# Mutating a helical minibinder against an Asgard lipoate--protein ligase

The target is a lipoate--protein ligase from the Asgard group, possibly just one domain of it. The site runs across several strands, their adjoining loops and part of a helix, mixing hydrophobic and charged side chains.

Target sequence: MKKGEYKIPGGKLVRIEVETKGQKLEAIEITGDFFLHPESSLEQIELQLIGTPLGVKDLERKIKDVLKQFQAQLLGVNPRQLAECIMSTVQGK

Starting binder, 74 residues in three helices: NNSPAEEAERERNFRIMLRAINRAADRVFGLPGTTPEVIDRLFEAKSDFMETRGGSAEARRRAFDAFMEVARAQ

Structure prediction before any mutation:
């Protein structure tokens, strides 16, 4: 499992742990000092990201879709930033 | 010098506490009177907790208790 830790502009920490199979996300855990309300939406983001093609635009779109599906608020980071963190971790950066 | 098993246990305990922190914050965010100032205090306390990852159990517990004190005051 690959791991990465990133400081977002504005000071928030994001830590990513990923496993890939082929060119798709196999498993992911997202932690950090951001907030998600309702907090259960984070697990849904992690679950629904599985199988998503490995690209910033595809990952961002999926994250946005899940947030909309659960009427969730992401505080301290945005979907593009999360997608960039995920791709950086996949790419070993 | 922790063994891989000891590090895994410390990480597991960290994640248990992190989950409790997230649930406590979620309750506060759902309250009708939550202010930006309270939200900022929760961010600061969570940031302090996140910095204890990989550190001592004592530092982790202290940061956890500090977060829960902010959350429970609401």
């Amino acid at each position: 499992m690959k791991k990465g830790e990133y400081k977002i502009p504005g000071g928030k920490l994001v830590r990513i742990e990923v496993e890939t199979k082929g060119q798709k996300l196999e498993a992911i855990e997202i932690t950090g000092d951001f907030f998600l309300h309702p907090e259960s939406s984070l697990e849904q983001i992690e679950l629904q990201l599985i199988g998503t093609p490995l690209g910033v635009k595809d990952l961002e779109r999926k994250i946005k879709d899940v947030l909309k599906q659960f009427q969730a608020q992401l505080l301290g980071v945005n979907p593009r930033q999360l997608a960039e963190c995920i791709m950086s971790t996949v790419q070993g950066k | 010098n922790n063994s891989p098993a000891e590090e895994a246990e410390r990480e597991r305990n960290f994640r248990i506490m992190l989950r409790a922190i997230n649930r406590a914050a979620d309750r506060v965010f759902g309250l009708p009177g939550t202010t930006p100032e309270v939200i900022d205090r929760l961010f600061e306390a969570k940031s302090d907790f996140m910095e204890t990852r990989g550190g001592s159990a004592e530092a982790r517990r202290r940061a956890f208790d500090a977060f829960m004190e902010v959350a429970r005051a609401q």

Every structure and binding outcome here is computed, and none is measured. At each step a script mutates the working design, meaning the best so far, and the variant is compared with it.

## Step 1: Asp26Tyr/Phe29Leu

The binder bearing Asp26Tyr/Phe29Leu is predicted to stick far worse than the working design. In helix 1, Asp26 hydrogen-bonds to the target's His37 and Glu39 backbone, while Phe29 rests against target Phe35, His37 and Leu75. The variant has no reliable pose. Losing the carboxylate or the aromatic ring could explain that, and we keep neither mutation.

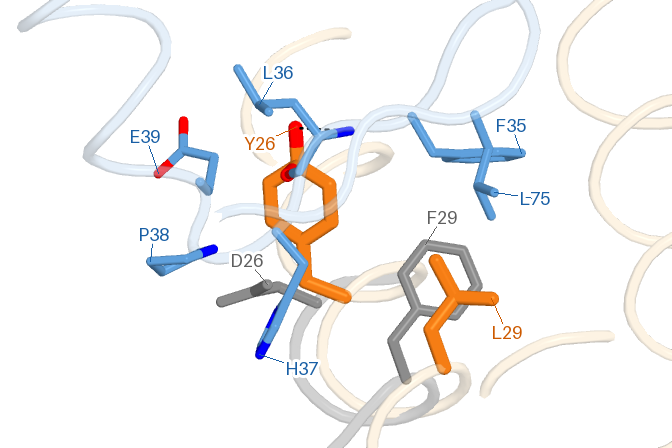
Asp26Tyr/Phe29Leu near target Phe35, His37, Glu39 and Leu75, with old side chains gray, new ones orange and target residues blue. Each close-up shows one of several predicted models, with close polar atoms joined by dashes; the text follows the consensus of the predictions, so the two can differ.

## Step 2: Ala5Ser/Phe43Met

Predicted affinity declines with Ala5Ser/Phe43Met, and the model cannot place the binder with confidence. Ala5 has no steady target contact, but Phe43 in helix 2 lies against the target's Lys12, Phe34, Phe35, Leu75 and Gly76. Flexible methionine probably fills that patch less well than a flat ring.

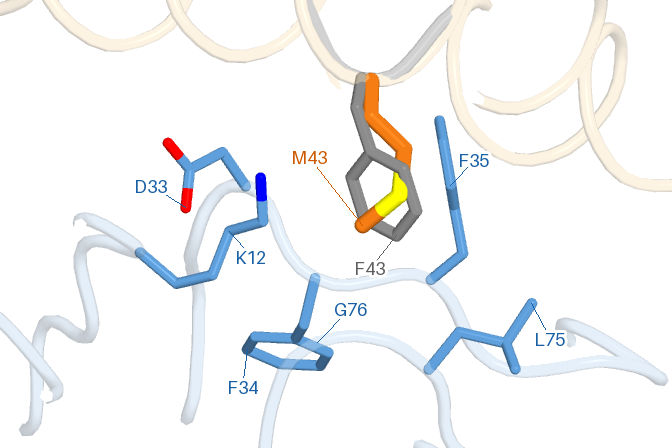
Phe43Met beside target Lys12, Phe34, Phe35 and Leu75.

## Step 3: Arg53Pro/Val70Ile

Our model suggests that Arg53Pro/Val70Ile leaves recognition about the same. Loop residue Arg53 hydrogen-bonds to target Thr31 but also crowds the like-charged target Arg15. Proline does neither, so loss and relief may cancel. Binder Glu51 gains a salt bridge to target Lys7 while approaching the like-charged Asp33, and position 70 stays off the interface. The working design is unchanged.

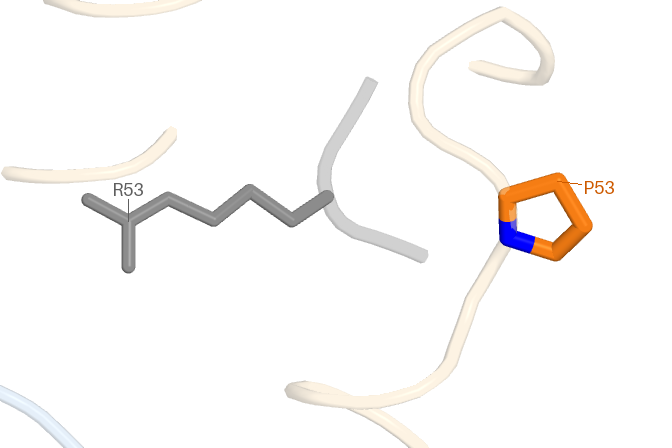
Arg53Pro, with the old binder laid onto the new pose and no target residue close enough to draw.

## Step 4: Arg23Tyr/Asp26Lys

Consider Arg23Tyr/Asp26Lys, which is predicted to worsen binding greatly. Arg23 only grazes target Glu39, so Asp26 is the likelier cause. Lysine might seem a good match for that glutamate, but it cannot accept hydrogen bonds as aspartate does, and no convincing pose emerges.

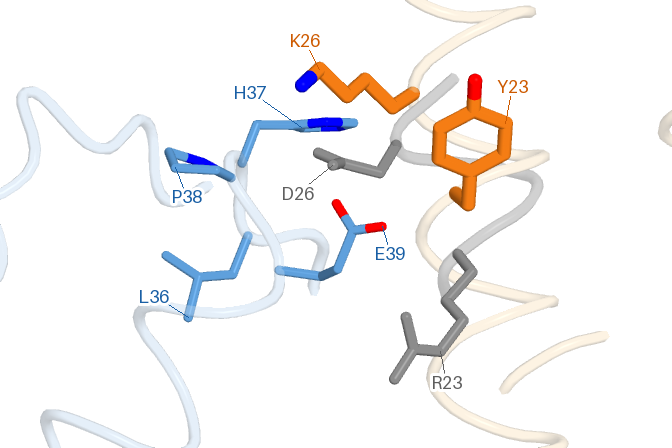
Arg23Tyr/Asp26Lys near target His37, Pro38 and Glu39.

## Step 5: Phe29Trp/Gly30Asn

With Phe29Trp/Gly30Asn, the binder is expected to hold the target much more weakly, and its placement is uncertain. Tryptophan may be too large for the space by target Phe35, His37 and Leu75. Gly30, which skims target His37 at the end of helix 1, may also need to stay small or flexible.

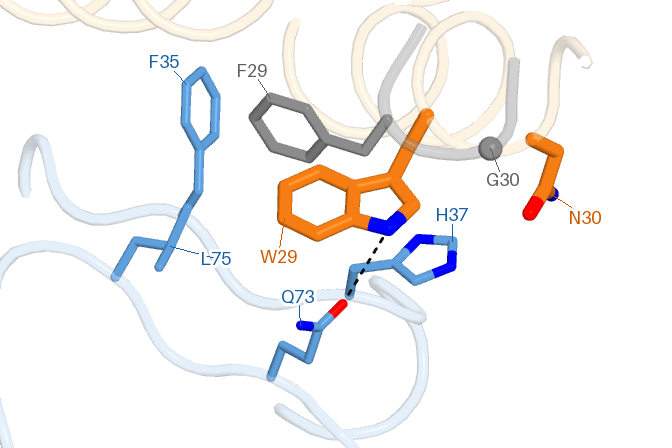
Phe29Trp/Gly30Asn beside target Phe35, His37, Gln73 and Leu75.

## Step 6: Phe29Trp/Lys46Phe

The affinity prediction for Phe29Trp/Lys46Phe is a steep decline, with no dependable pose. Lys46 in helix 2 hydrogen-bonds to the backbone of target Gly32 and Phe34 and leans on Asp33 and Phe35. Phenylalanine cannot donate those bonds, though Trp29 appears again and may share the blame.

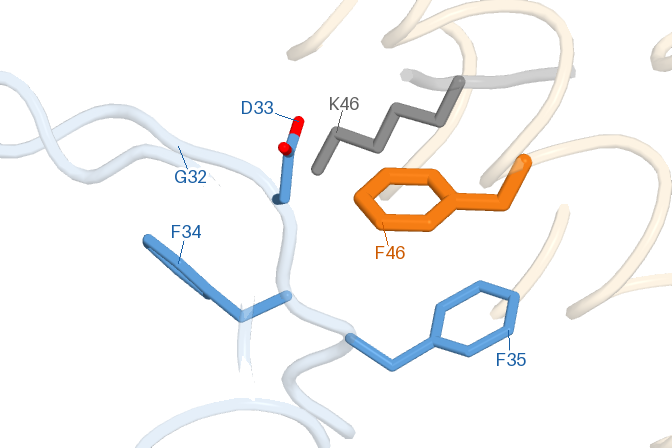
Lys46Phe by the target's Gly32, Asp33, Phe34 and Phe35.

## Step 7: Gly30Ala/Lys46Ala

Modelling suggests that Gly30Ala/Lys46Ala badly hinders recognition, leaving the binder without a settled position. Alanine adds no bulk at 46, which points to the missing amine as a problem it shares with phenylalanine. The added methyl at 30 could matter too.

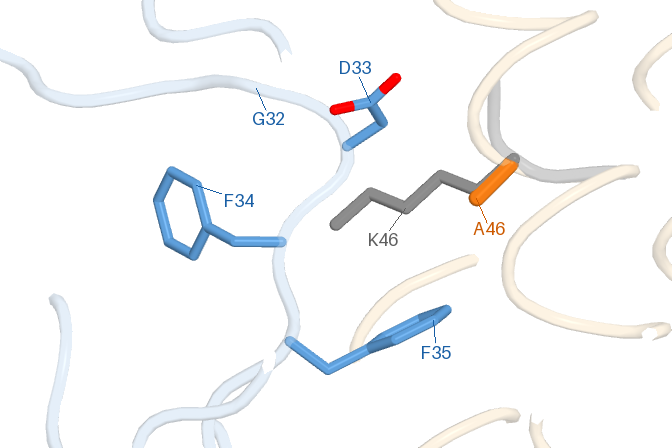
Lys46Ala near target Gly32 through Phe35, with the variant laid onto the earlier design's pose.

## Step 8: Ser3Asn/Leu18Phe

Take Ser3Asn/Leu18Phe, which is predicted to improve binding. Position 3 has no steady target contact. In helix 1, Leu18 touches target Thr31, whereas Phe18 also reaches the target's Leu42, plausibly covering more hydrophobic surface. Binder Arg19 gains a salt bridge to target Glu39, while binder Arg15 loses one to Glu17 and Ser47 loses its hydrogen bond to Asp33. Both mutations enter the working design.

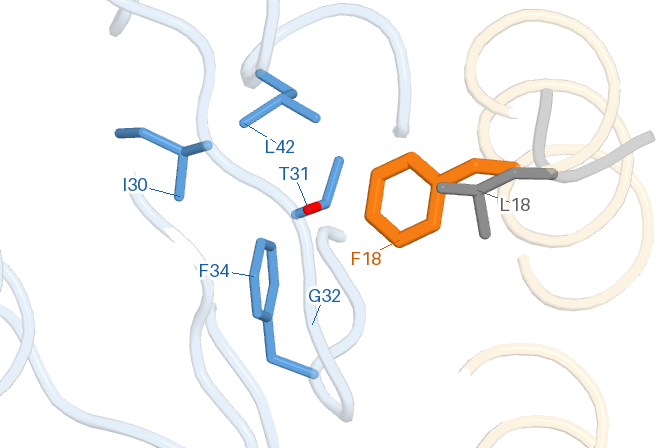
Leu18Phe next to target Thr31, Phe34 and Leu42.

## Step 9: Phe18Arg/Ser47His

The binder carrying Phe18Arg/Ser47His is predicted to stick far less well than the working design. Arg18 forms a salt bridge with target Glu29, and His47 hydrogen-bonds to target Asp33, which Ser47 only brushes. However, the contact with target Leu42 and the Arg19 salt bridge disappear. The new polar contacts apparently cannot make up the loss.

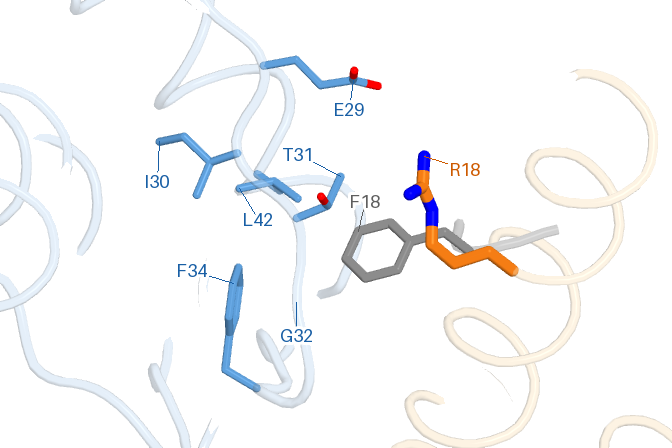
Phe18Arg near target Glu29, Thr31 and Leu42.

## Step 10: Arg19Tyr/Asp26Val

Computed affinity drops sharply with Arg19Tyr/Asp26Val, and no trustworthy pose remains. Tyrosine cannot form Arg19's salt bridge to target Glu39, and valine cannot make Asp26's hydrogen bonds to target His37 and the Glu39 backbone. Together they probably strip this loop edge of its polar partners.

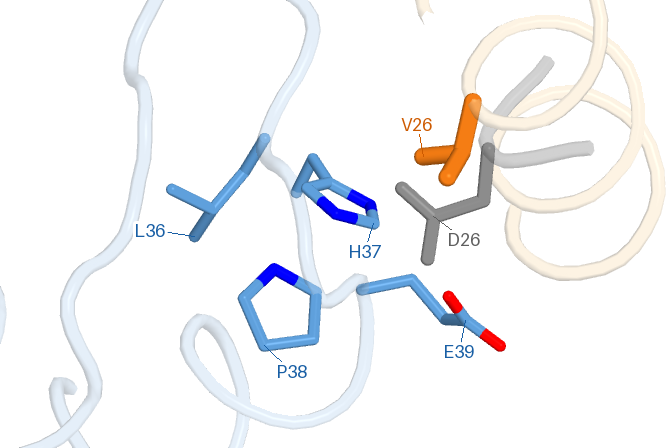
Asp26Val beside target Leu36, His37, Pro38 and Glu39.

## Step 11: Glu11Gln/Leu42Tyr

The model indicates that Glu11Gln/Leu42Tyr strongly hinders recognition. Gln11 removes a like-charge pairing with target Glu17, which ought to help. In helix 2, Tyr42 still touches target Phe35 as the binder's Leu42 does, but Lys46 loses its bond to the target's Gly32 backbone and Arg53 its bond to Thr31. The larger side chain may nudge the helix out of place.

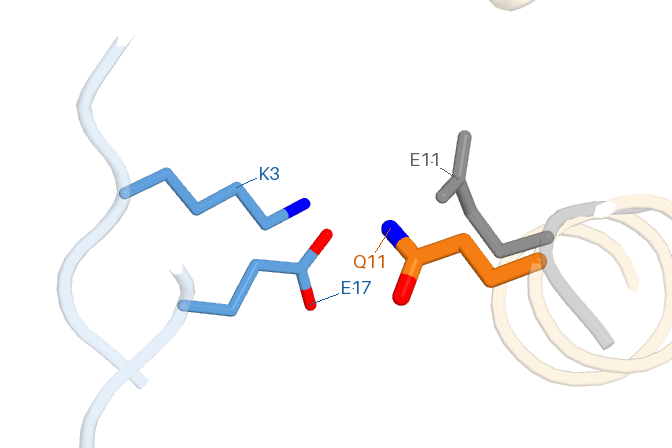
Glu11Gln near target Lys3 and Glu17.

## Step 12: Thr34Val/Arg60Gln

Consider Thr34Val/Arg60Gln, which is expected to strengthen binding. Neither loop position 34 nor position 60 in helix 3 steadily touches the target, before or after. Binder Arg15 regains its salt bridge to target Glu17 and Ser47 its hydrogen bond to Asp33, while Arg19 loses its bridge. The contacts do not reveal how these mutations help, but both carry forward.

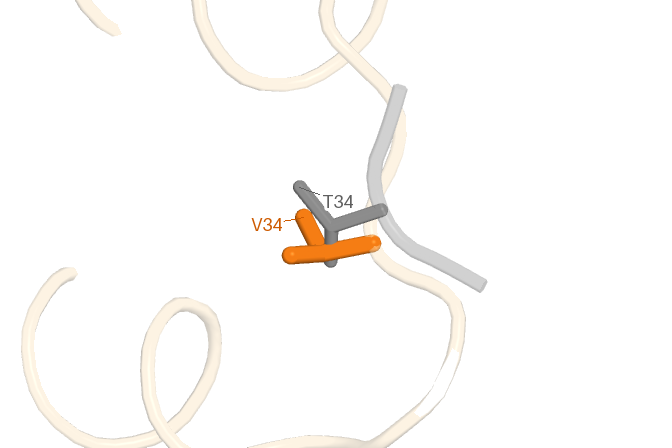
Thr34Val, with no target residue close enough to draw.

## Step 13: Phe18Trp/Phe29Leu

With Phe18Trp/Phe29Leu, the binder is predicted to attach much less well. Trp18 keeps target Thr31 and Leu42 and adds a hydrogen bond to the Gly32 backbone, and Leu29 keeps Phe29's partners. Binder Met50 does lose target Thr31. The contacts hardly explain so large a drop, though an oversized Trp18 or undersized Leu29 could fit poorly.

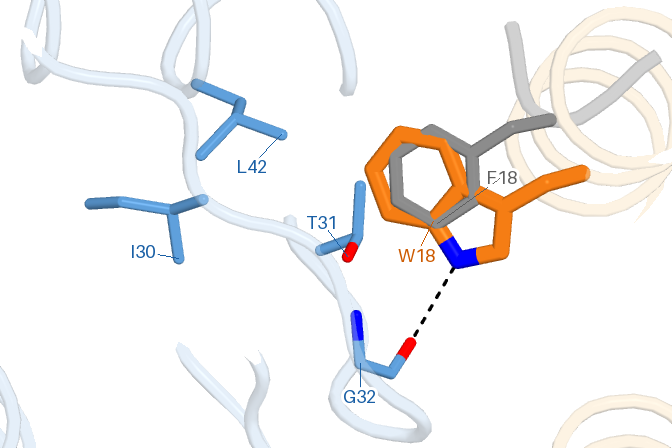
Phe18Trp against target Thr31, Gly32 and Leu42.

## Step 14: Arg15Gln/Lys46Glu

For Arg15Gln/Lys46Glu, predicted affinity falls a long way and the pose becomes unreliable. The binder's Arg15 forms salt bridges with target Glu17 and Glu29, which neutral glutamine cannot. Glu46 would put negative charge near target Asp33 and the backbone carbonyls, a likely mismatch.

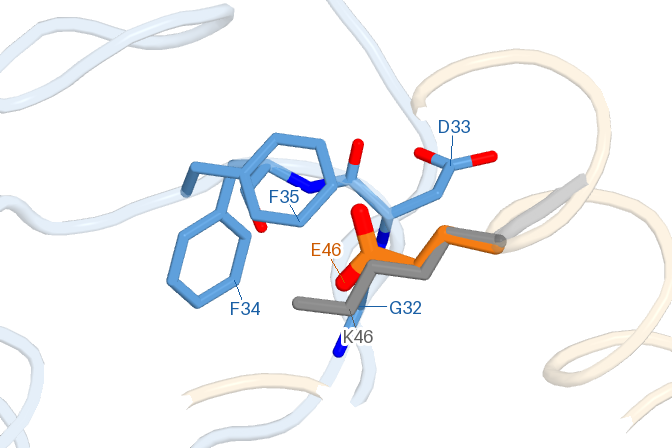
Lys46Glu near target Gly32 through Phe35, with the variant laid onto the earlier design's pose.

## Step 15: Leu42Phe/Phe67Trp

Our model suggests that Leu42Phe/Phe67Trp greatly impairs recognition. Both binder positions, in helices 2 and 3, still touch target Phe35, but Lys46 loses its bond to the target's Gly32 backbone. The same loss accompanies Tyr42, so extra bulk here may disturb the neighboring hydrogen bonds.

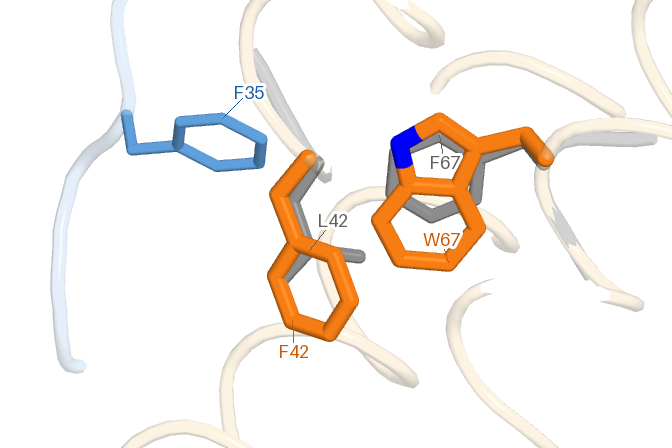
Leu42Phe/Phe67Trp around target Phe35.

## Step 16: Phe43His/Lys46Thr

Now take Phe43His/Lys46Thr, which is predicted to weaken binding severely. Histidine offers a smaller, more polar ring to the patch around target Phe34, Phe35 and Leu75. Threonine is probably too short to reach the backbone that Lys46 binds. With no credible pose, their effects cannot be separated.

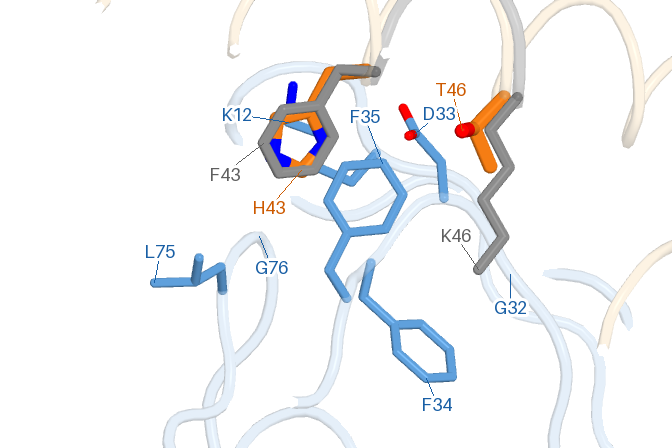
Phe43His/Lys46Thr by target Lys12, Gly32 through Phe35, and Leu75.

## Step 17: Phe43Val/Met50Glu

The binder bearing Phe43Val/Met50Glu is expected to stick far worse, and the model finds no firm placement. Valine likely leaves much of Phe43's patch uncovered. Met50 lies across target Leu13, Thr31, Gly32 and Asp33, where glutamate would trade hydrophobic packing for a charge beside another acid.

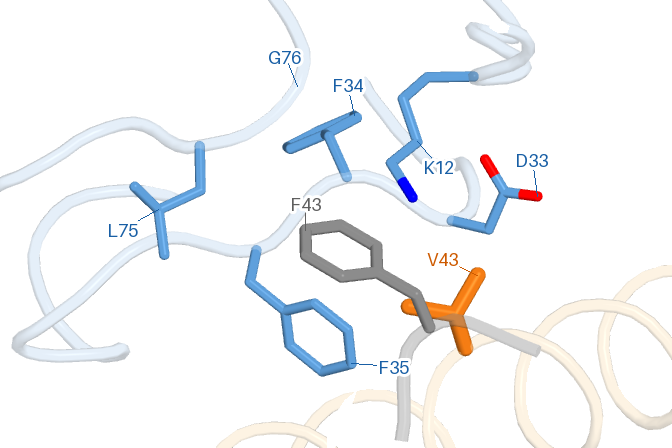
Phe43Val facing target Lys12, Phe34, Phe35 and Leu75.

## Step 18: Arg53Gln/Ala57Pro

Predicted affinity improves with Arg53Gln/Ala57Pro. By now Arg53 has salt bridges to target Glu17 and Glu29 and a hydrogen bond to Thr31, yet still crowds target Arg15. Gln53 gives these up and hydrogen-bonds to that arginine, possibly turning repulsion into an attraction that Pro53 cannot offer. Pro57 has no steady target contact but may stabilize the start of helix 3. Both mutations are kept, even though binder Arg15 loses target Glu17 and Ser47 loses Asp33.

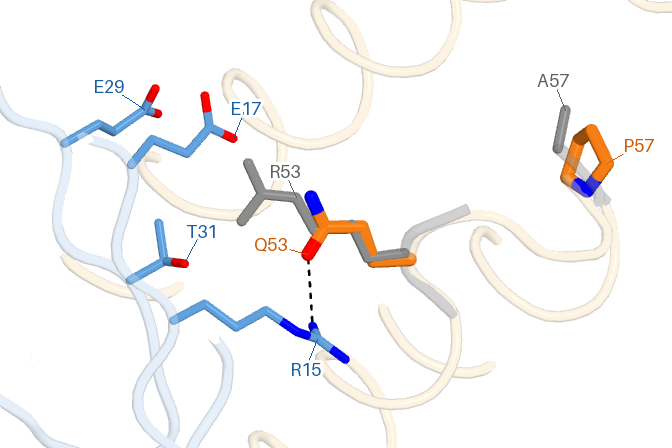
Arg53Gln/Ala57Pro with target Arg15, Glu17, Glu29 and Thr31.

## Step 19: Phe18Thr/Asp26Met

Modelling suggests that Phe18Thr/Asp26Met greatly hinders recognition, and no clear pose survives. Threonine is probably too small to span target Thr31 and Leu42, while methionine cannot reproduce Asp26's hydrogen bonds to target His37 and the Glu39 backbone. The working design stands.

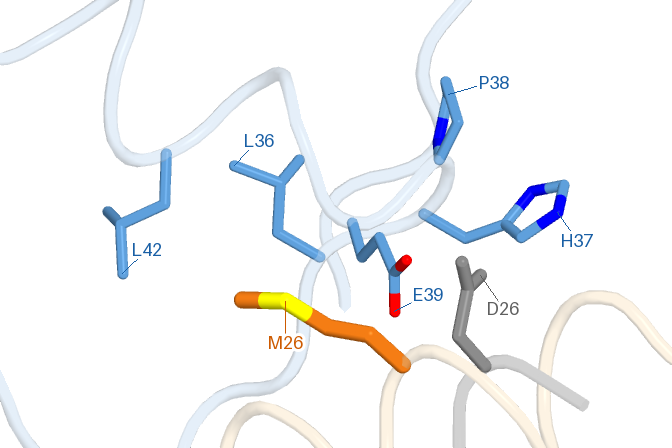
Asp26Met near target His37, Pro38, Glu39 and Leu42.

## What this target wants from a binder

The best design comes from step 18 and carries Ser3Asn/Leu18Phe/Thr34Val/Arg53Gln/Ala57Pro/Arg60Gln. It has a confidently modelled interface and is predicted to bind far better than the start.

Final sequence: NNNPAEEAERERNFRIMFRAINRAADRVFGLPGVTPEVIDRLFEAKSDFMETQGGSPEAQRRAFDAFMEVARAQ

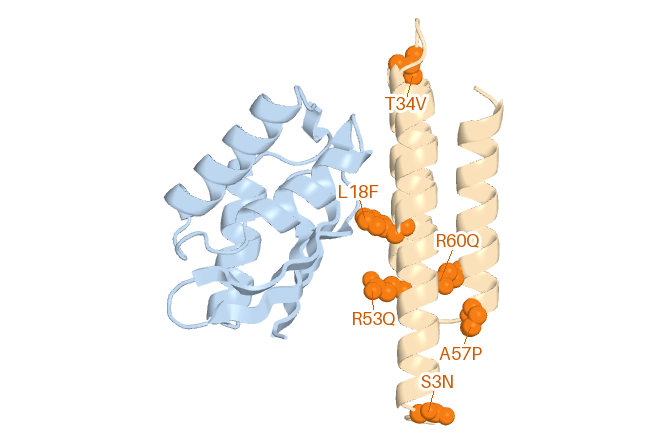
The final complex, target pale blue and binder pale orange, with side chains that differ from the start as orange spheres.

Every step pairs two mutations, so preferences at single positions are inferences. The predictions favor a snug hydrophobic cradle for target Phe35, built from binder Ala25, Phe29, Leu42, Phe43 and Phe67. They also favor Phe18 across target Thr31 and Leu42, with Met50 covering target Leu13 and Thr31.

Around that core, they favor the carboxylate of binder Asp26 for target His37 and the Glu39 backbone, and the long amine of Lys46 for the target's Gly32 and Phe34 backbone. Every variant replacing Asp26, Phe43 or Lys46 loses its reliable pose. Beside target Arg15, a neutral hydrogen-bonding residue such as Gln53 appears to suit.

The predictions argue against larger aromatics at binder positions 18, 29, 42 and 67, against shrinking the phenylalanines, and against trading hydrophobic packing for an extra salt bridge.